Designing a minibinder against a Nitrososphaeria Roadblock/LAMTOR2 protein

The target is a Roadblock/LAMTOR2 domain-containing protein from Nitrososphaeria.

Target sequence: MVKEGLNYKEIYEFILGIDKKIRFVGIINDLGRLVYGGMRPGIMSLESETESIKMYMEFALISKLHTDFDPKLGEVLYSMTVRKKVKMLSFPITDHIIRLSLEKDADHEKIIKNVLSFLKPLDPDRYDDI

Starting binder: MTEAEEIAFQKRTVRKIAKFLRDQFLMVANEPEDPNDSGDEKARKRKIKRDIKEWLRSLMRRLIAAVKANPPLRPLAGGLERILKNDMS

A model of the two together, with the target as the first chain:
Amino acid sequence: MVKEGLNYKEIYEFILGIDKKIRFVGIINDLGRLVYGGMRPGIMSLESETESIKMYMEFALISKLHTDFDPKLGEVLYSMTVRKKVKMLSFPITDHIIRLSLEKDADHEKIIKNVLSFLKPLDPDRYDDI
Amino acid sequence: MTEAEEIAFQKRTVRKIAKFLRDQFLMVANEPEDPNDSGDEKARKRKIKRDIKEWLRSLMRRLIAAVKANPPLRPLAGGLERILKNDMS
């Protein structure tokens, strides 16, 4: 079966449903723009809208630079940033990035495992060994 | 890697960063306003746009400074300054 593109709503709903300690699920395109998603209903963002946009653009840039090392190191499967107040995850998927924020006490190992299992059929070239 | 290959890689990286900053600036600057937005919502979005544009200019200035501080890369500074002046004003 030929896949025509990412189903943003399906991705958002599945990932948000993995664990109640997921605060945010967002899908970011190759231009650094949030195209779908947001905070879990009832959870207040820790940053302003402007700060979020800056962080998305910064991450899009660094992700583009990381691909320079793919021939030697293989493609990035995910990245994690642990801050004092929050954990953040990023998963490349085709030409997009799925970004999560988690409560600092979230079980990130469980969440990562479930996200990777979900992504495998969506981007098998990247996630074939998961 | 040879020294020449390392310098070429660094130059490509500088150009990638500059292109990204320029492209993001132009995309933000050229985003049309929604005619259905209230005046308050338009004002809020205009402030966000101004803040992001200035932040992108500040990143380009920091890149230019880094390039000028590295003699093998210094010849790129003029082109970057023209991008900032002409495309990111």

All structures here are computed, and the effect of each edit is inferred from those predictions rather than measured.

The first variant is L56A, in the binder's second helix, where Leu56 only grazes the target's Met57. The predicted loss against the starting design, our initial reference, is large. The alanine variant cannot be placed reliably on the target. So light a contact hardly explains this, and the leucine may also support the binder's own fold.

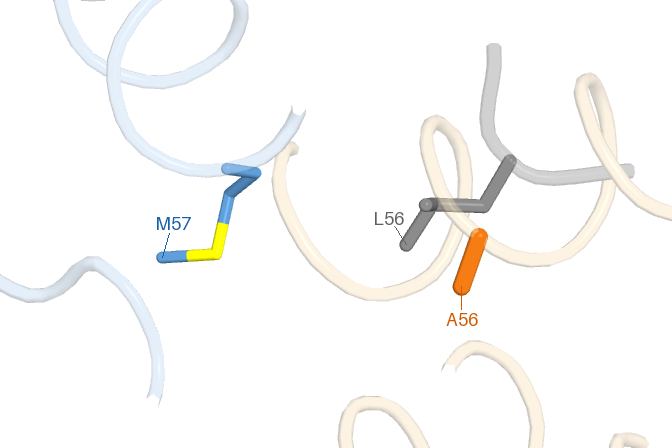
L56A beside the target's Met57, with the old side chain in gray, the new one in orange and target residues in blue. These views use one predicted model apiece and draw its polar contacts as dashes; only those that persist from model to model count as bonds in the text.

K16F replaces a first-helix lysine that lies against the target's Leu65 and forms a salt bridge with its Asp68. This variant is expected to be a stronger binder and becomes the reference. The ring gives up the bridge but contacts the target's Leu61, Lys64 and Leu65, and the wider nonpolar contact may compensate in this setting.

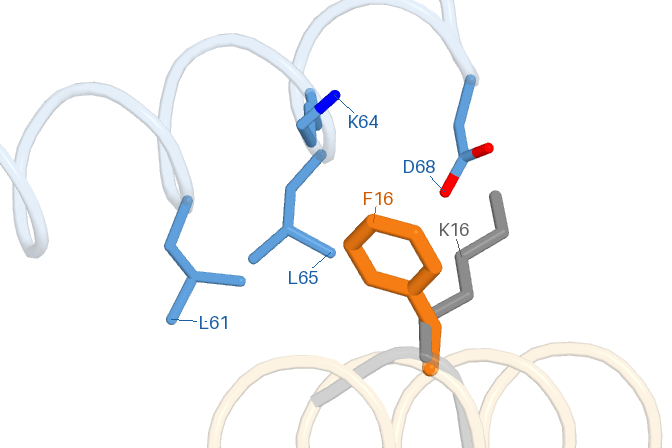
K16F with the target's Leu61, Lys64, Leu65 and Asp68.

F16Y + I52R changes that ring along with the second helix's Ile52, which rests against the target's Thr50, Ile53, Lys54 and Met57. The result is a large predicted loss, with no dependable binding arrangement. Arginine would bring charge into a largely nonpolar contact beside a target lysine, but the tyrosine's hydroxyl could also be responsible.

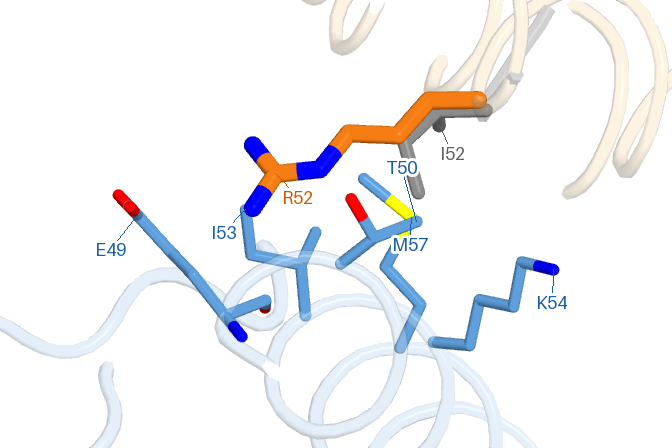
I52R, laid onto the earlier design's pose, with the target's Glu49, Thr50, Ile53, Lys54 and Met57.

In Q24A + R62Q, the first helix's Gln24 hydrogen-bonds to the backbone of the target's Leu31 and touches its Met57, while the second helix's Arg62 has no lasting target contact. The pair gives a predicted gain and is carried forward as the reference. Ala24 keeps Met57 without the hydrogen bond, and Gln62 stays off the interface. The binder's Phe20 and Asp23 now reach Leu31 and its Leu56 settles against Met57, although Phe20 leaves the target's Lys64. A smaller residue at 24 may let the helix sit closer, but neither edit is tested alone.

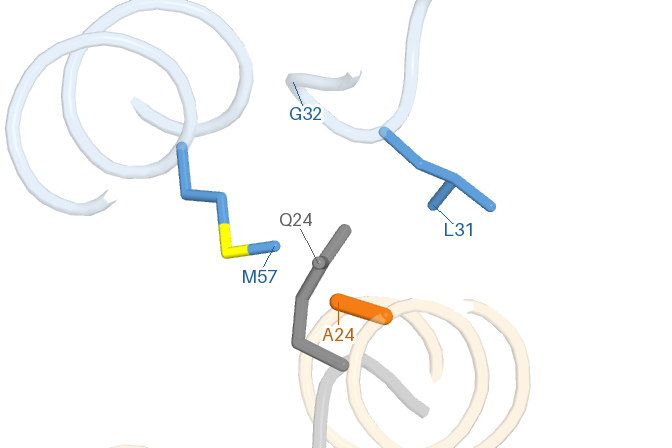
Q24A with the target's Leu31, Gly32 and Met57.

R12K swaps a first-helix arginine that forms a salt bridge with the target's Asp68. Predicted binding is essentially unchanged, and the reference keeps arginine. Lysine makes the same bridge, so either positive side chain seems to serve.

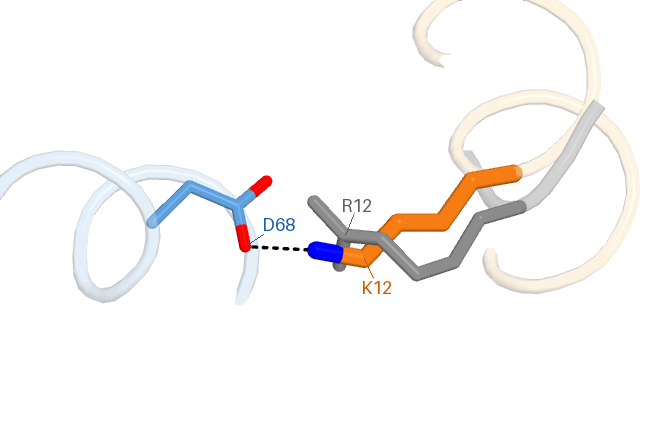
R12K with the target's Asp68.

W55R removes a second-helix tryptophan lying across the target's Lys54, Met57 and Glu58. The variant is expected to be a much weaker binder, and no convincing complex emerges. Arginine could in principle pair with Glu58, but it probably cannot replace the broad ring covering the methionine and the neighboring side-chain stems.

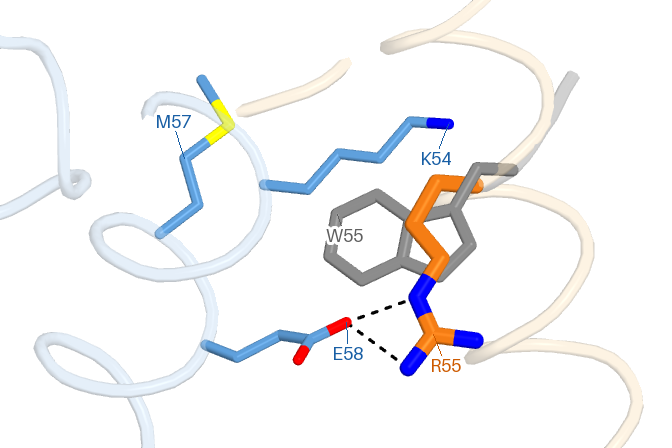
W55R with the target's Lys54, Met57 and Glu58.

D51E lengthens a second-helix aspartate that just brushes the target's Thr50. The prediction is about level with the reference, which stays. Glu51 hydrogen-bonds to Thr50 while the binder's Ile52 loses contact with it, so the two effects may cancel.

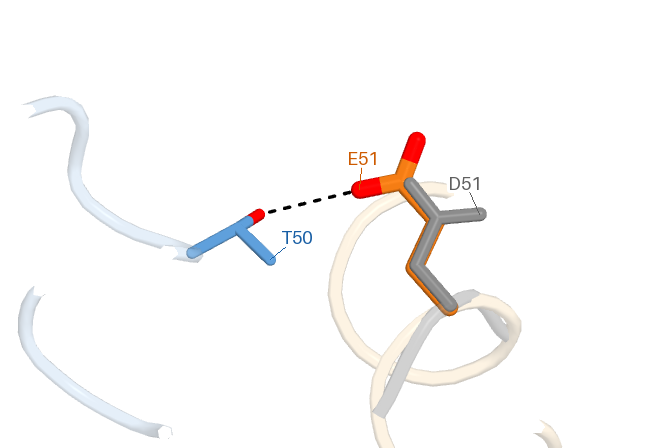
D51E with the target's Thr50.

D34N alters a binder loop residue with no persistent target contact. There is no appreciable predicted change, and the edit is not kept. Asparagine also stays clear of the target, which probably explains why the charge matters little.

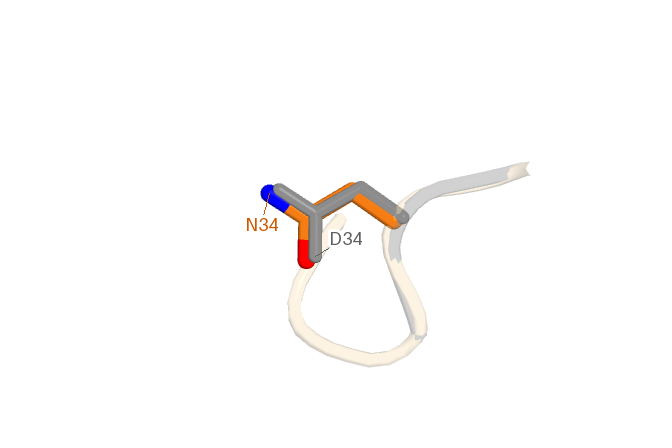
D34N, with no target residue close enough to be drawn.

F9I + L56I edits both helices, where Phe9 leans on the target's Asp68 and Leu56 on its Met57. A large predicted loss follows. Ile56 still touches Met57, but Ile9 has no stable partner. The binder's Arg12, Ile17 and Phe20 lose the target's Asp68, Leu61 and Met57 respectively, while Phe20 regains Lys64, suggesting that the first helix shifts.

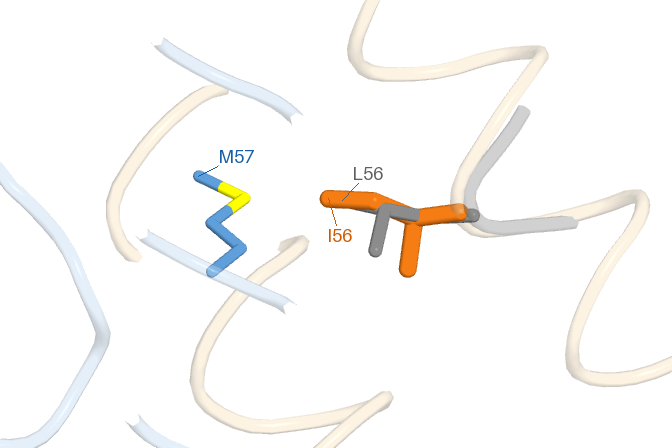
L56I with the target's Met57.

F9I alone takes the ring off the target's Asp68 while retaining Leu56. It is expected to be a weaker binder than the reference, though less severely than the pair. Ile9 again falls short, and the binder's Ile17 loses the target's Leu61 and Leu65. The ring probably steadies this end of the helix, and the comparison suggests that branched Ile56 carries a further cost.

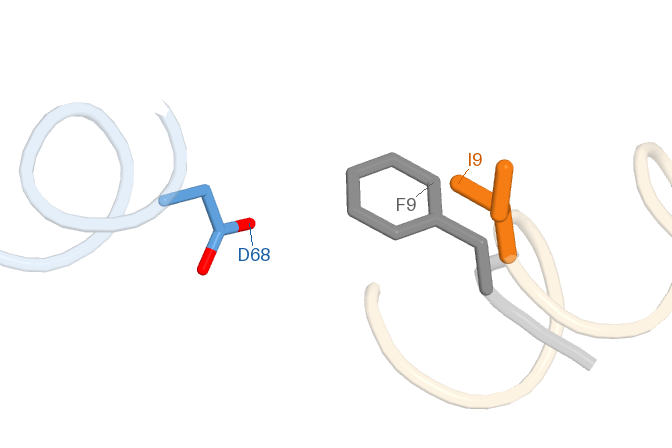
F9I with the target's Asp68.

D23S + M27K changes the first helix where Asp23 touches the target's Leu31. The binder's Met27 contacts both Leu31 and Arg33, and its backbone hydrogen-bonds to that arginine. The predicted loss is large. Ser23 and Lys27 both retain Leu31, but the lysine loses Arg33 entirely, and the binder's Phe20 and Ala24 come off the target's Met57. Repulsion between lysine and arginine is plausible, though the serine's share is unknown.

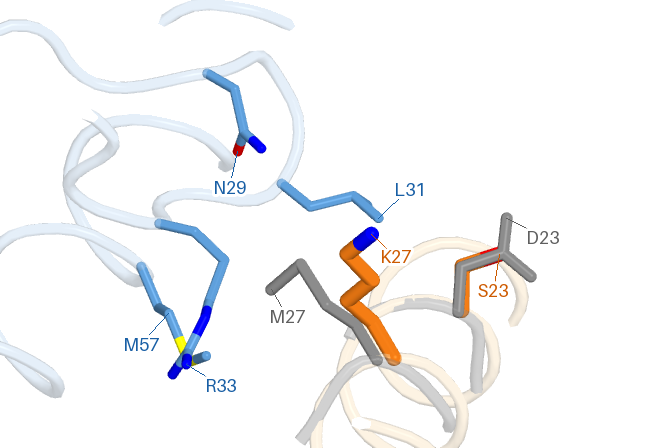
M27K + D23S with the target's Asn29, Leu31, Arg33 and Met57.

M27L puts another nonpolar residue in place of the methionine on the target's Leu31 and Arg33. This variant is expected to be a weaker binder. Leucine touches both, but the backbone hydrogen bond disappears, as does the contact between the binder's Ile17 and the target's Leu61. Methionine's flexible, unbranched chain may fit in a way that hydrophobicity alone cannot reproduce.

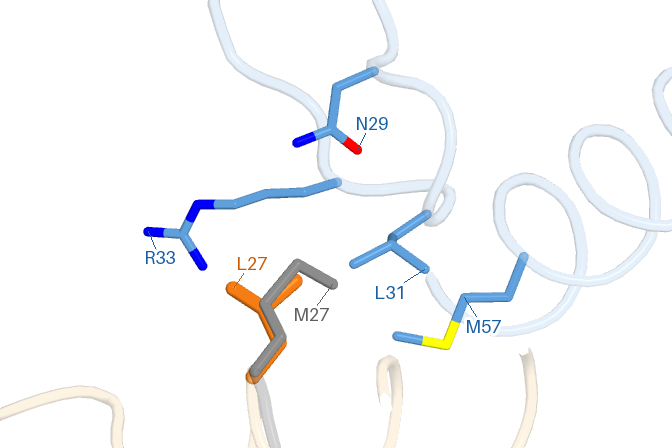
M27L with the target's Asn29, Leu31, Arg33 and Met57.

A24S + L56Q makes polar substitutions at binder positions that both rest on the target's Met57. The outcome is a predicted loss. Ser24 trades Met57 for a hydrogen bond to the backbone of the target's Leu31, and Gln56 only skims the methionine. Nonpolar cover of Met57 seems more useful than that bond, although the edits cannot be separated.

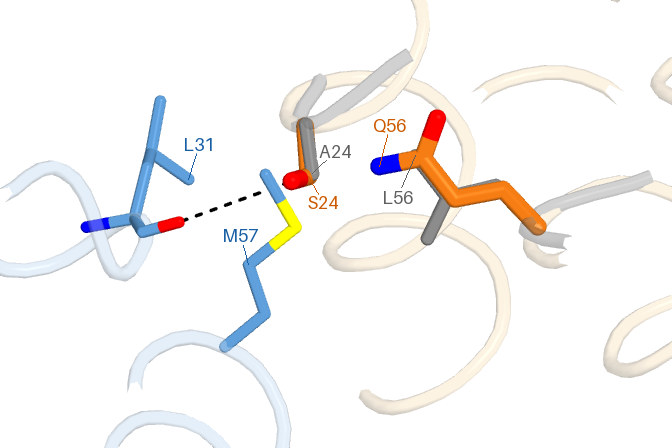
A24S + L56Q with the target's Leu31 and Met57.

M27I places a branch next to the backbone where methionine meets the target's Leu31 and Arg33. It is expected to be a much weaker binder. Isoleucine keeps the Arg33 contact but loses Leu31 and the backbone hydrogen bond, and the binder's Phe20 leaves the target's Met57. This shorter, stiffer shape apparently fits even less well than leucine.

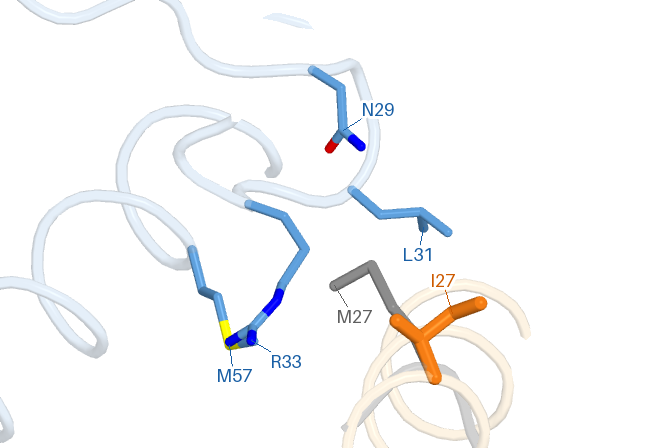
M27I with the target's Asn29, Leu31, Arg33 and Met57.

F16K returns lysine to the position where the ring touches the target's Leu61, Lys64 and Leu65. This brings a predicted gain and becomes the reference. Lys16 lies along Leu65 and takes over the Asp68 salt bridge from the binder's Arg12, while Phe20 recovers the target's Lys64. The opposite swap was also a predicted gain, and the contacts do not really explain the reversal. The preference may depend on Q24A + R62Q, acquired in between, or reflect uncertainty in the predictions.

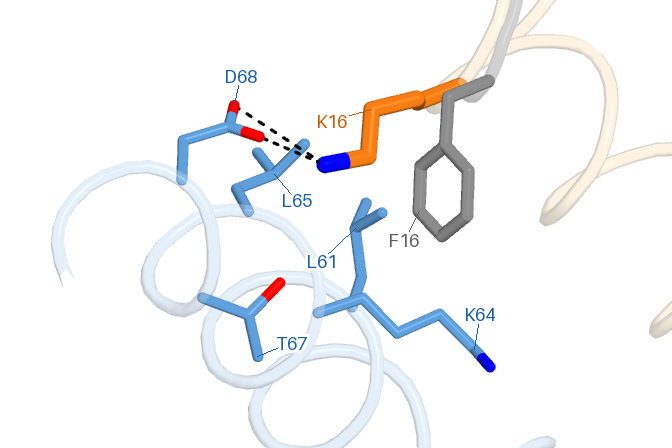
F16K with the target's Leu61, Lys64, Leu65, Thr67 and Asp68.

M27Y + E31D changes the methionine on the target's Leu31 and Arg33, together with a binder loop glutamate that forms a salt bridge to Arg33. The pair shows a predicted loss. Tyr27 touches both target residues and Asp31 keeps the bridge, but the backbone hydrogen bond is gone. That echoes every other replacement of Met27, although the shorter acid may contribute.

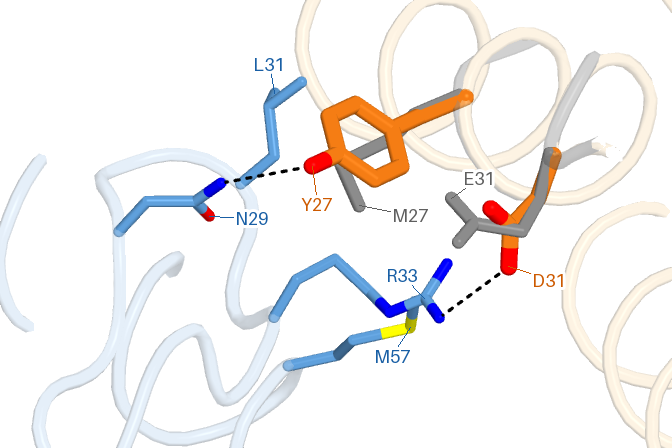
M27Y + E31D with the target's Asn29, Leu31, Arg33 and Met57.

The best design overall is the reference reached with F16K, which differs from the start only by Q24A + R62Q. It has a confidently modelled interface and is expected to be a much stronger binder than the starting design.

Final binder: MTEAEEIAFQKRTVRKIAKFLRDAFLMVANEPEDPNDSGDEKARKRKIKRDIKEWLRSLMRQLIAAVKANPPLRPLAGGLERILKNDMS

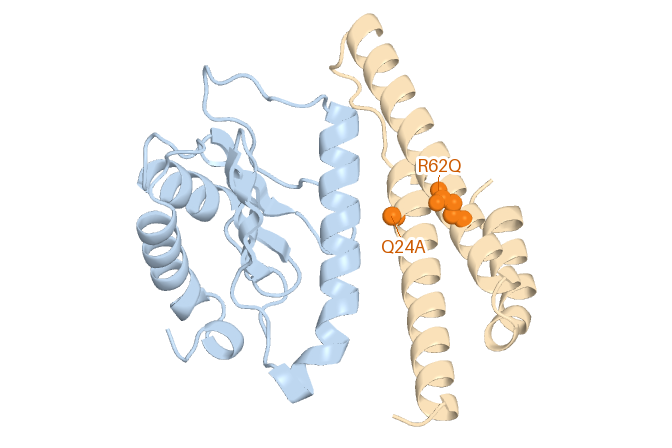
The final complex, with the target in pale blue, the binder in pale orange and side chains that differ from the start as orange spheres.

For this target, the predictions favor nonpolar side chains gathered around its Met57: the binder's Phe20, a small Ala24, Ile52, a broad Trp55 and Leu56. The binder's Ile17 extends that surface over the target's Leu61 and Leu65. At one edge, the target's Asp68 suits the binder's Phe9 ring and a nearby positive charge, with Lys16 preferred in the final setting. At the target's Leu31 and Arg33 loop, the predictions favor flexible Met27 with its backbone hydrogen bond. Salt bridges from the binder's Glu31 to Arg33 and its Arg44 to the target's Glu49 complete the rim, though neither is tested by removing the charge.

Conservative swaps at binder positions 12, 34 and 51 appear neutral. The predictions argue against replacing Met27, losing the rings at 9 or 55, shrinking Leu56 and, less certainly, putting polar or charged side chains around the target's Met57, even when they offer a hydrogen bond.